A leucine on one of its helices marks the site studied here on the DcrB-related protein from Deinococcus. Aromatic and charged side chains lie nearby, along with several strands and loops. The binder is a nanobody, numbered sequentially along its chain rather than by an antibody scheme.

The target sequence, possibly a single domain, is: MTTQYRPAFRLLTLSSLLLSAAALAYTDATDGFSVTAPTGWKQSSYPGTSVVFLAPKTVSAFNPNINVLVQAVPAGVTLKDYDAVTLDQITKLITDGKLISKKAVTLDGLKATQLNYTGRQGQYKLYFTQTYALVGKKAYVLTGTTIQGQQAALQPVMDGFVGAFKAKR

The starting nanobody is: QVQLVESGGGLVQPGGSLRLSCVDSRSISSYFTNNWYRQAPGKERELVAALNVFGVTKYADSVKGRFTISRDNAKNTVYLQMRDLKPEDTAVYYCNLGGPPALGEGPWGQGTQVTVSS

Predicted starting complex, target first:
């Protein structure tokens, strides 16, 4: 008896072998959230983030990625306050920073902001899609990054990632 | 133009104190984060202390209780007060006045050397 199931069983074609591999959940007890790793993306880490997922292939030597950052905010900070700080930084401090769009959205049923913007980091001309919400004294910030011009490939993956996000309440 | 200037490093005995400064021509309070990083020879750059625009601080475990980050908006300056210095604190220290959290660190200046020698 095997203790492990593999979705590529030839025998399971009888039972519909094209079963997708189970999506891998990531749960962060310290920062209080869970997400689902995008299919085919690899978990990694970066200082200051809770988790990073790297695309399976680079683009122009850049590794497209999606990350979660959890940031402490004091009581009384609103989503509007967080918007103002973020927009100010995009326009003033990011090299070639340019807001493309700002939308009111939801994140796990919470009021959230989605920002899409561009900028340059060293040799890379980048596109960012970022969704954030505030829960108590935390801001959950979900960011997808790729090379400018490749956002159409990134956005569906990011939308699925955002859709699977759960904040611990 | 944003030009970050770190100063205040030097040679100090174990147990000594130094105060590092970071000056920028723009208002320090406009930046989302005010950070100090350090890099010892042969090591990766590591975050030492952060102070965000909302006043929340964060410290590396190795420096908690000994280092304090602060901001003086009137002087347009971010400080790192270092006390009870140890040989393992020897590094080049860099300030970083960064943008949104999802972007990497801003450009790096030359930094200021701190050497703790017994």
């Amino acid at each position: 008896m095997t203790t492990q199931y593999r979705p590529a069983f030839r025998l399971l074609t009888l039972s519909s072998l094209l079963l997708s591999a189970a999506a891998l959940a990531y749960t962060d007890a310290t920062d209080g959230f869970s997400v689902t790793a995008p299919t085919g993306w690899k978990q990694s880490s970066y200082p200051g983030t809770s988790v990073v997922f790297l695309a399976p292939k680079t683009v122009s030597a850049f590794n497209p990625n999606i990350n979660v950052l959890v940031q402490a905010v004091p009581a009384g900070v609103t989503l509007k306050d967080y918007d103002a700080v973020t927009l100010d930084q995009i326009t003033k401090l990011i090299t070639d920073g340019k807001l493309i769009s700002k939308k009111a959205v939801t994140l796990d049923g919470l009021k959230a902001t989605q920002l899409n913007y561009t900028g340059r980091q060293g040799q890379y001309k980048l596109y960012f899609t970022q969704t954030y919400a505030l829960v108590g004294k935390k801001a959950y910030v979900l960011t997808g990054t790729t090379i400018q011009g490749q956002q159409a490939a990134l956005q569906p993956v990011m939308d699925g990632f955002v859709g699977a996000f759960k904040a611990k309440r | 133009q944003v030009q970050l200037v770190e100063s205040g490093g030097g040679l100090v005995q174990p147990g000594g104190s130094l105060r590092l400064s970071c000056v920028d021509s723009r208002s320090i309070s406009s930046y989302f984060t005010n950070n100090w990083y350090r890099q010892a020879p042969g090591k990766e750059r590591e975050l030492v202390a952060a102070l965000n625009v909302f006043g929340v601080t964060k410290y590396a475990d190795s420096v908690k209780g000994r280092f304090t980050i602060s901001r003086d908006n009137a002087k347009n300056t971010v400080y790192l007060q270092m006390r009870d210095l140890k040989p393992e604190d020897t590094a080049v220290y860099y300030c970083n006045l960064g943008g949104p959290p999802a972007l990497g660190e801003g450009p790096w200046g030359q930094g200021t050397q701190v050497t703790v020698s017994s």

That leucine is the target's Leu93. The nanobody's CDR1 loop initially meets it and Gln89, CDR2 lies against the target's Ala72 to Val85 region, and CDR3 reaches its Ile94, Phe128 and Thr143. All structures are predicted, and every effect comes from comparing modelled interfaces, not from measurement. Each trial alters the working design, the best nanobody so far.

What does Y31R do in CDR1, where tyrosine rests against the target's Leu93? The predicted effect is negative. Arginine forms a salt bridge with the target's Asp88 but comes close to its positive Lys92. The nanobody also moves, and its Phe32 leaves the target's Gln71 and Tyr82. Repulsion and lost packing may outweigh the new ion pair.

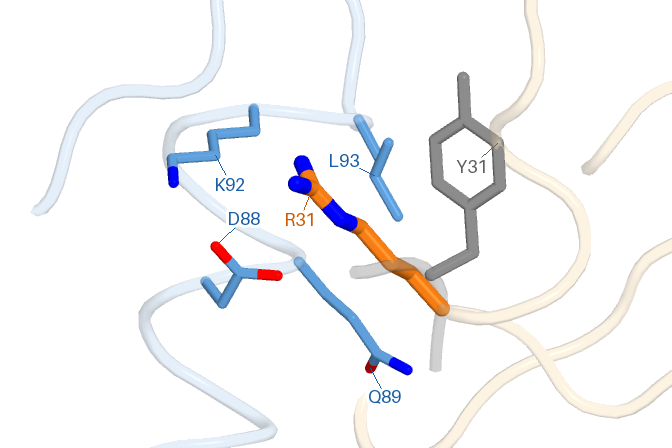
Y31R beside the target's Asp88, Gln89, Lys92 and Leu93, with the old side chain gray, the new one orange and target residues blue. Only one of the repeated predictions is pictured each time, with dashes for its possible hydrogen bonds; the text counts only contacts that most of the models share.

What about S30R+Y31R+F32I+G106Y? In CDR1, Ser30 and Phe32 hydrogen-bond through their backbones to the target's Gln89, Tyr31 touches its Leu93, and Phe32 also contacts its Gln71, Tyr82 and Val85. Gly106 in CDR3 has no lasting contact. The combination is expected to enhance affinity and becomes the working design. The nanobody repositions, with Arg31 pairing with the target's Asp88 and lying along its Lys92 and Leu93. The binder's Ile28 and Ile32 also meet that leucine, while Arg30 and Tyr106 find no steady partner. Arg31 may fit better in this arrangement, but no single substitution can take the credit.

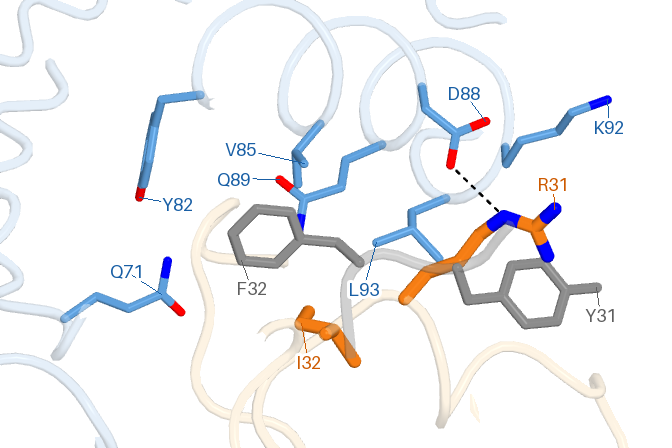
F32I and Y31R with the target's Gln71, Tyr82, Val85, Asp88, Gln89, Lys92 and Leu93.

How does F54G+G99W fare, when Phe54 in CDR2 nestles among the target's Gln71, Val73, Pro74, Val77, Tyr82 and Val85, and Gly99 in CDR3 only grazes its Leu69? The predicted effect is strongly negative, and no reliable binding arrangement emerges. Removing the ring probably empties a hydrophobic pocket, though the bulky tryptophan could also be responsible.

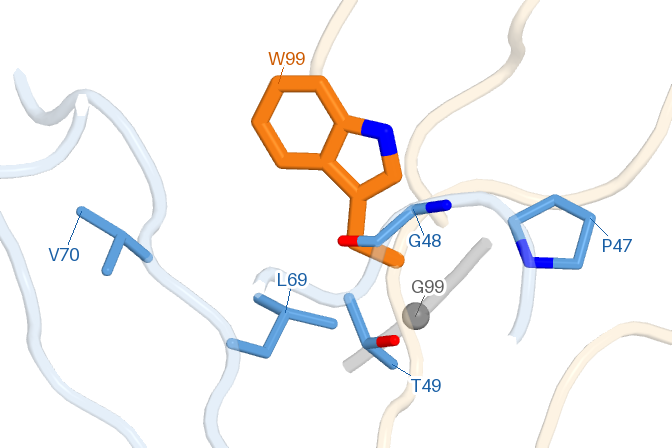
G99W, laid onto the earlier design's pose, near the target's Pro47, Gly48, Thr49 and Leu69.

What follows from G104L, at a CDR3 glycine that brushes the target's Tyr46 and Gln121? The predicted effect is neutral, so the glycine stays. Leucine reaches the target's Leu93 and Ile94, and the contacts do not explain why this brings no gain.

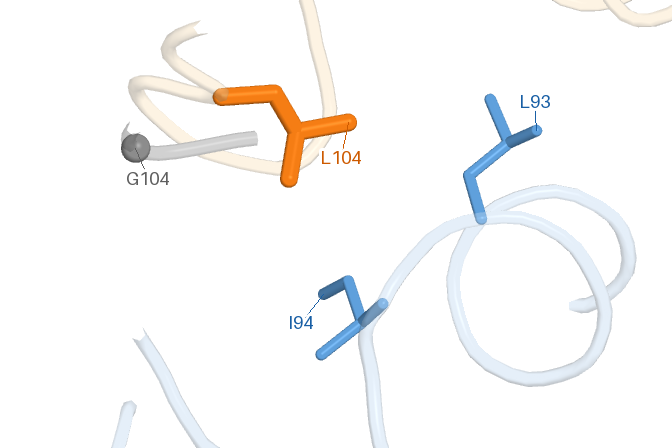
G104L by the target's Leu93 and Ile94, with the old binder laid onto the new pose.

And L97P, at a CDR3 leucine with no consistent target contact? It is expected to reduce affinity. Proline touches the target's Leu93, but the binder's Ile28 and Arg31 lose their hold on that residue. A rigid proline at the loop's base may disturb how CDR1 sits alongside.

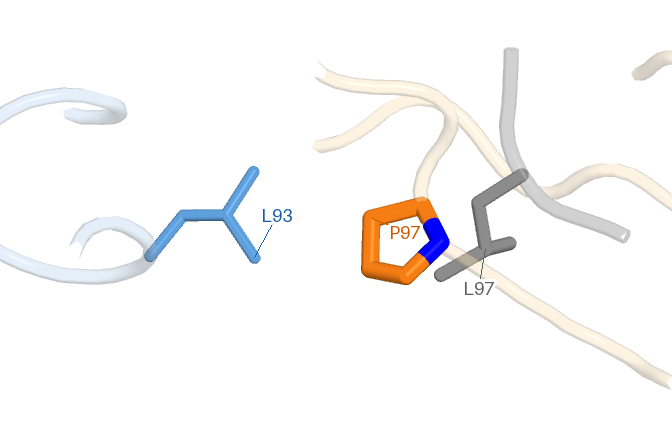
L97P next to the target's Leu93.

What happens with P101W+G104K in CDR3, where Pro101 contacts the target's Gln89 and Ile94, and Gly104 skims its Tyr46 and Gln121? The predicted effect is positive, and both substitutions are carried forward. Tryptophan keeps the proline's partners, adds the target's Tyr117 and Phe128, and hydrogen-bonds to Tyr117. Lysine lies against the target's Gln121. The large ring plausibly fills space that proline left open, although this trial cannot separate the two changes.

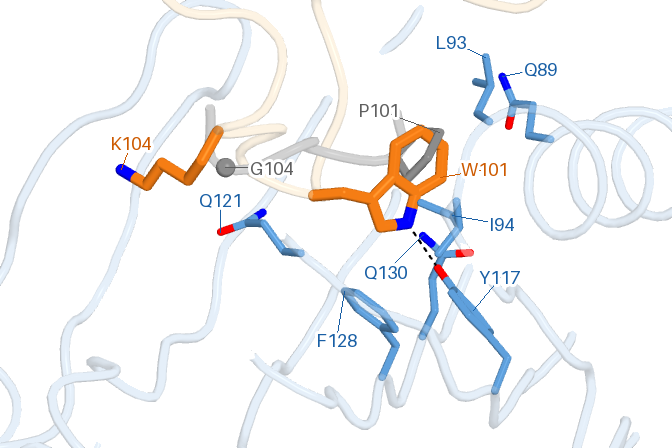
P101W and G104K among the target's Gln89, Ile94, Tyr117, Gln121 and Phe128, with the old binder laid onto the new pose.

What comes of L103M, where the CDR3 leucine lightly touches the target's Tyr46 and Gln121? Affinity is expected to stay about the same, and leucine remains. Methionine merely grazes the target's Gln121, so this position seems too loosely engaged here to distinguish similar side chains.

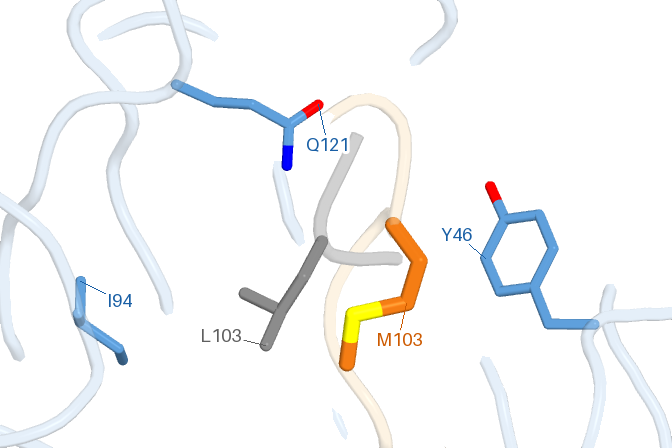
L103M near the target's Tyr46, Ile94 and Gln121.

Where does R31Q+N52Y lead? Arg31 holds the salt bridge to the target's Asp88, while Asn52 in CDR2 touches the target's Gln71 and hydrogen-bonds to the backbone of its Ala72. The pair is expected to reduce affinity sharply. The nanobody shifts, glutamine makes only glancing contact with the target's Leu93 and Thr95, and tyrosine keeps the Gln71 contact without the hydrogen bond. Either lost polar anchor could account for the drop.

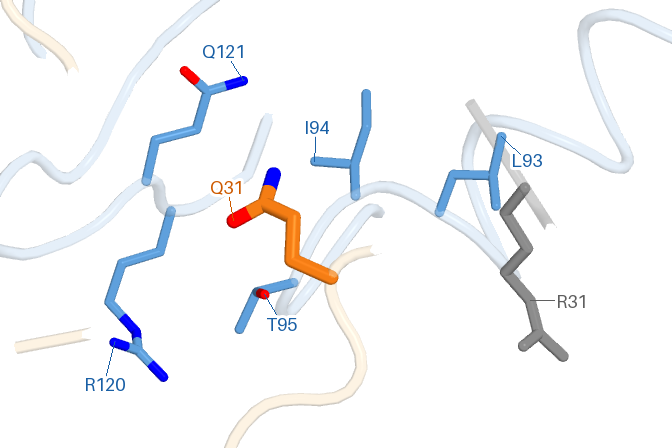
R31Q near the target's Leu93, Ile94 and Thr95, with the old binder laid onto the new pose.

What if R31E reverses the charge of that arginine, which pairs with the target's Asp88 and lies along its Lys92? The predicted effect is negative. Glutamate keeps the packing and forms a salt bridge with Lys92, but now puts a negative charge beside Asp88. In this arrangement, the aspartate appears to be the better partner.

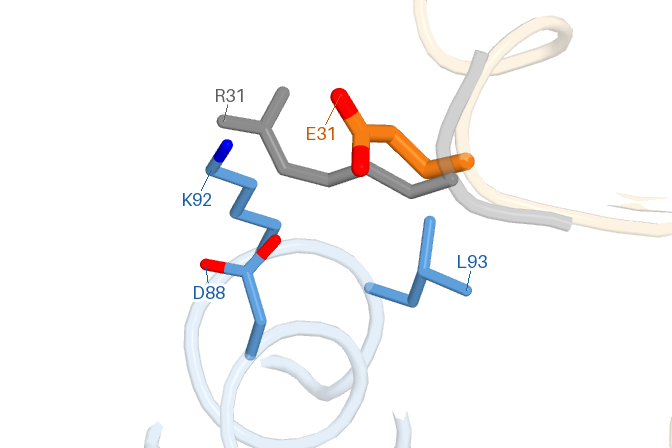
R31E with the target's Asp88, Lys92 and Leu93.

How does G99L play out, at a CDR3 glycine in faint contact with the target's Tyr46, Thr49 and Leu69? This substitution is expected to enhance affinity and joins the working design. Leucine settles against the target's Leu93, and the nanobody shifts so that its Trp101 takes over from Pro100 a backbone hydrogen bond to the target's Asn67. Some contacts with the target's Gln71 disappear, but fuller burial of Leu93 probably compensates.

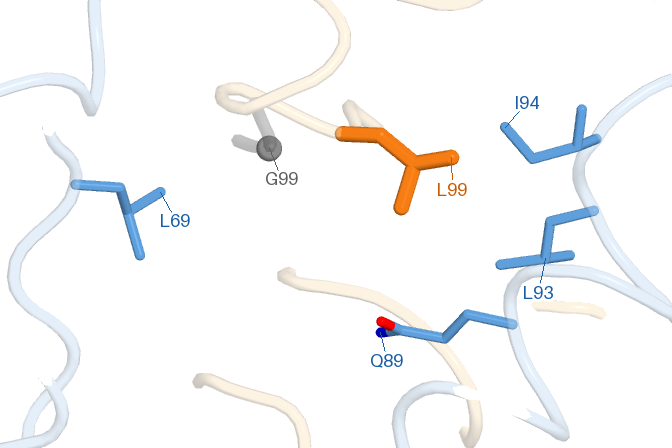
G99L amid the target's Leu69, Gln89, Leu93 and Ile94.

What does I28Y+R31N bring to CDR1, where both original residues touch the target's Leu93 and Arg31 also engages its Asp88 and Lys92? Here the predicted effect is negative. Both replacements still meet Leu93, but the short, neutral asparagine engages neither charged residue. The missing salt bridge is a likely cause, though tyrosine may contribute.

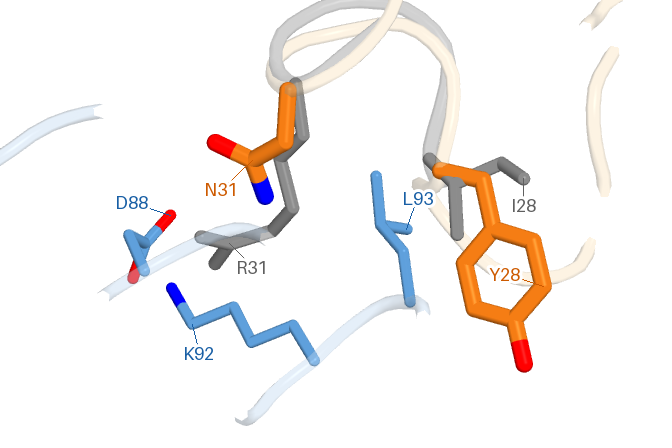
R31N and I28Y facing the target's Asp88, Lys92 and Leu93.

What does the reversion W101P do, now that Trp101 contacts the target's Leu69, Ile94, Tyr117 and Thr143 and bonds to its Asn67? It is expected to reduce affinity greatly. Proline touches only the target's Thr49 and Asn67, and the binder's Leu99, Pro100 and Leu103 lose contacts too. Proline has neither the broad ring nor a backbone NH, so this isolated change suggests that tryptophan anchors the loop.

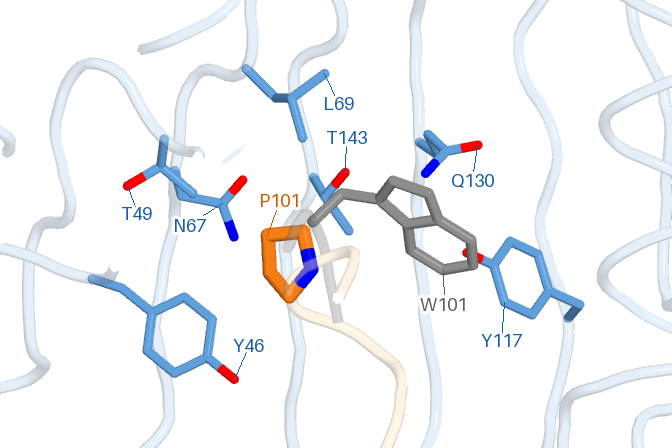
W101P with the target's Thr49, Asn67, Leu69, Tyr117 and Thr143.

And N52P+F54R in CDR2, where Asn52 bonds to the backbone of the target's Ala72 and Phe54 occupies the pocket around its Val73, Val77 and Tyr82? The predicted effect is heavily negative, with no dependable placement of the nanobody. Proline cannot donate a hydrogen bond, and arginine's charge is ill suited to a greasy pocket, so either could be at fault.

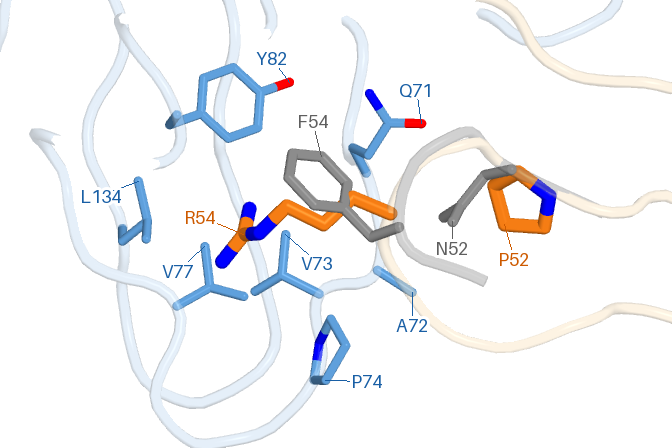
F54R and N52P, laid onto the earlier design's pose, by the target's Ala72, Val73, Pro74, Val77 and Tyr82.

What results when I32F restores the starting residue to CDR1, replacing an isoleucine that touches the target's Leu93? A reduction in affinity is expected. Phenylalanine meets Leu93 without recovering its original partners, while the binder's Ile28 loses that leucine and Trp101 loses the target's Thr143. The ring may crowd its neighbours in the present arrangement.

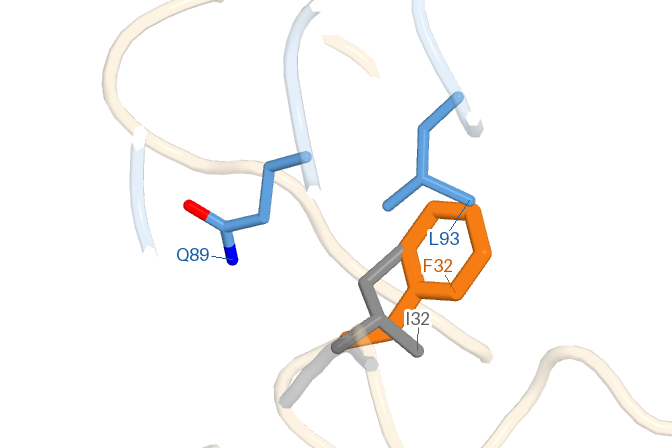
I32F beside the target's Gln89 and Leu93.

How about I28V+T33D+L99M+E105I? The binder's Ile28 and Leu99 both contact the target's Leu93, while Thr33 grazes its Gln71 and Glu105 its Tyr46. Together, their predicted effect is negative. Valine and methionine keep Leu93, methionine adds the target's Ile94, aspartate stays marginal, and isoleucine engages the target's Tyr46 and Pro47. The binder's Lys104 loses a hydrogen bond to the Leu93 backbone, but the contacts single out no culprit.

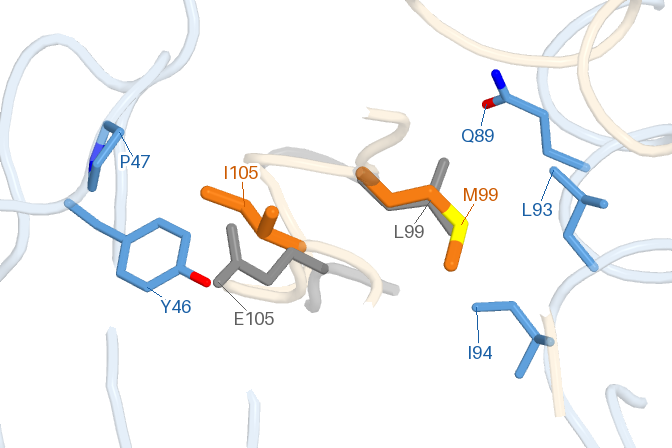
L99M and E105I with the target's Tyr46, Pro47, Gln89, Leu93 and Ile94.

The best design overall carries S30R+Y31R+F32I+G99L+P101W+G104K+G106Y. It has a confidently modelled interface and is expected to enhance affinity greatly over the start.

Its sequence is: QVQLVESGGGLVQPGGSLRLSCVDSRSISRRITNNWYRQAPGKERELVAALNVFGVTKYADSVKGRFTISRDNAKNTVYLQMRDLKPEDTAVYYCNLGLPWALKEYPWGQGTQVTVSS

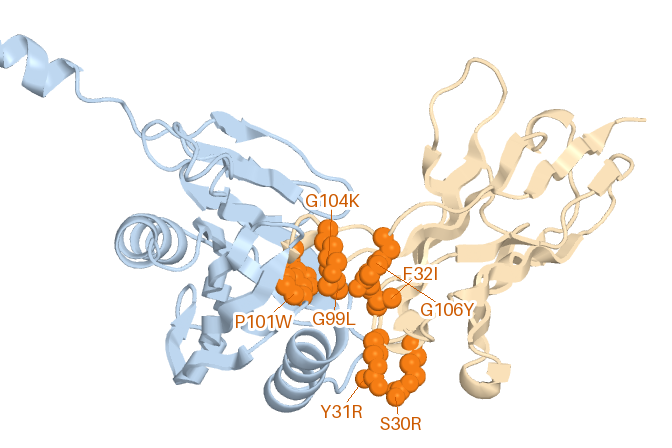
The whole final complex, with the target pale blue, the binder pale orange and side chains that differ from the start as orange spheres.

For this target, the predictions favor aliphatic side chains at binder positions 28, 32 and 99 gathered around the target's Leu93, with Arg31 reaching its Asp88 once the rest of the interface accommodates it. They favor a large aromatic at binder position 101, against the target's Leu69, Ile94, Tyr117 and Thr143. They also support keeping the binder's Phe54 in the pocket lined by Val73, Pro74, Val77, Tyr82 and Val85, and its Asn52 bonded to the target's Ala72, though neither was changed alone. Binder positions 103 and 104 appear more tolerant. The predictions argue against proline at 97 or 101, an acidic residue at 31, and a return to phenylalanine at 32 once the cluster around Leu93 has formed.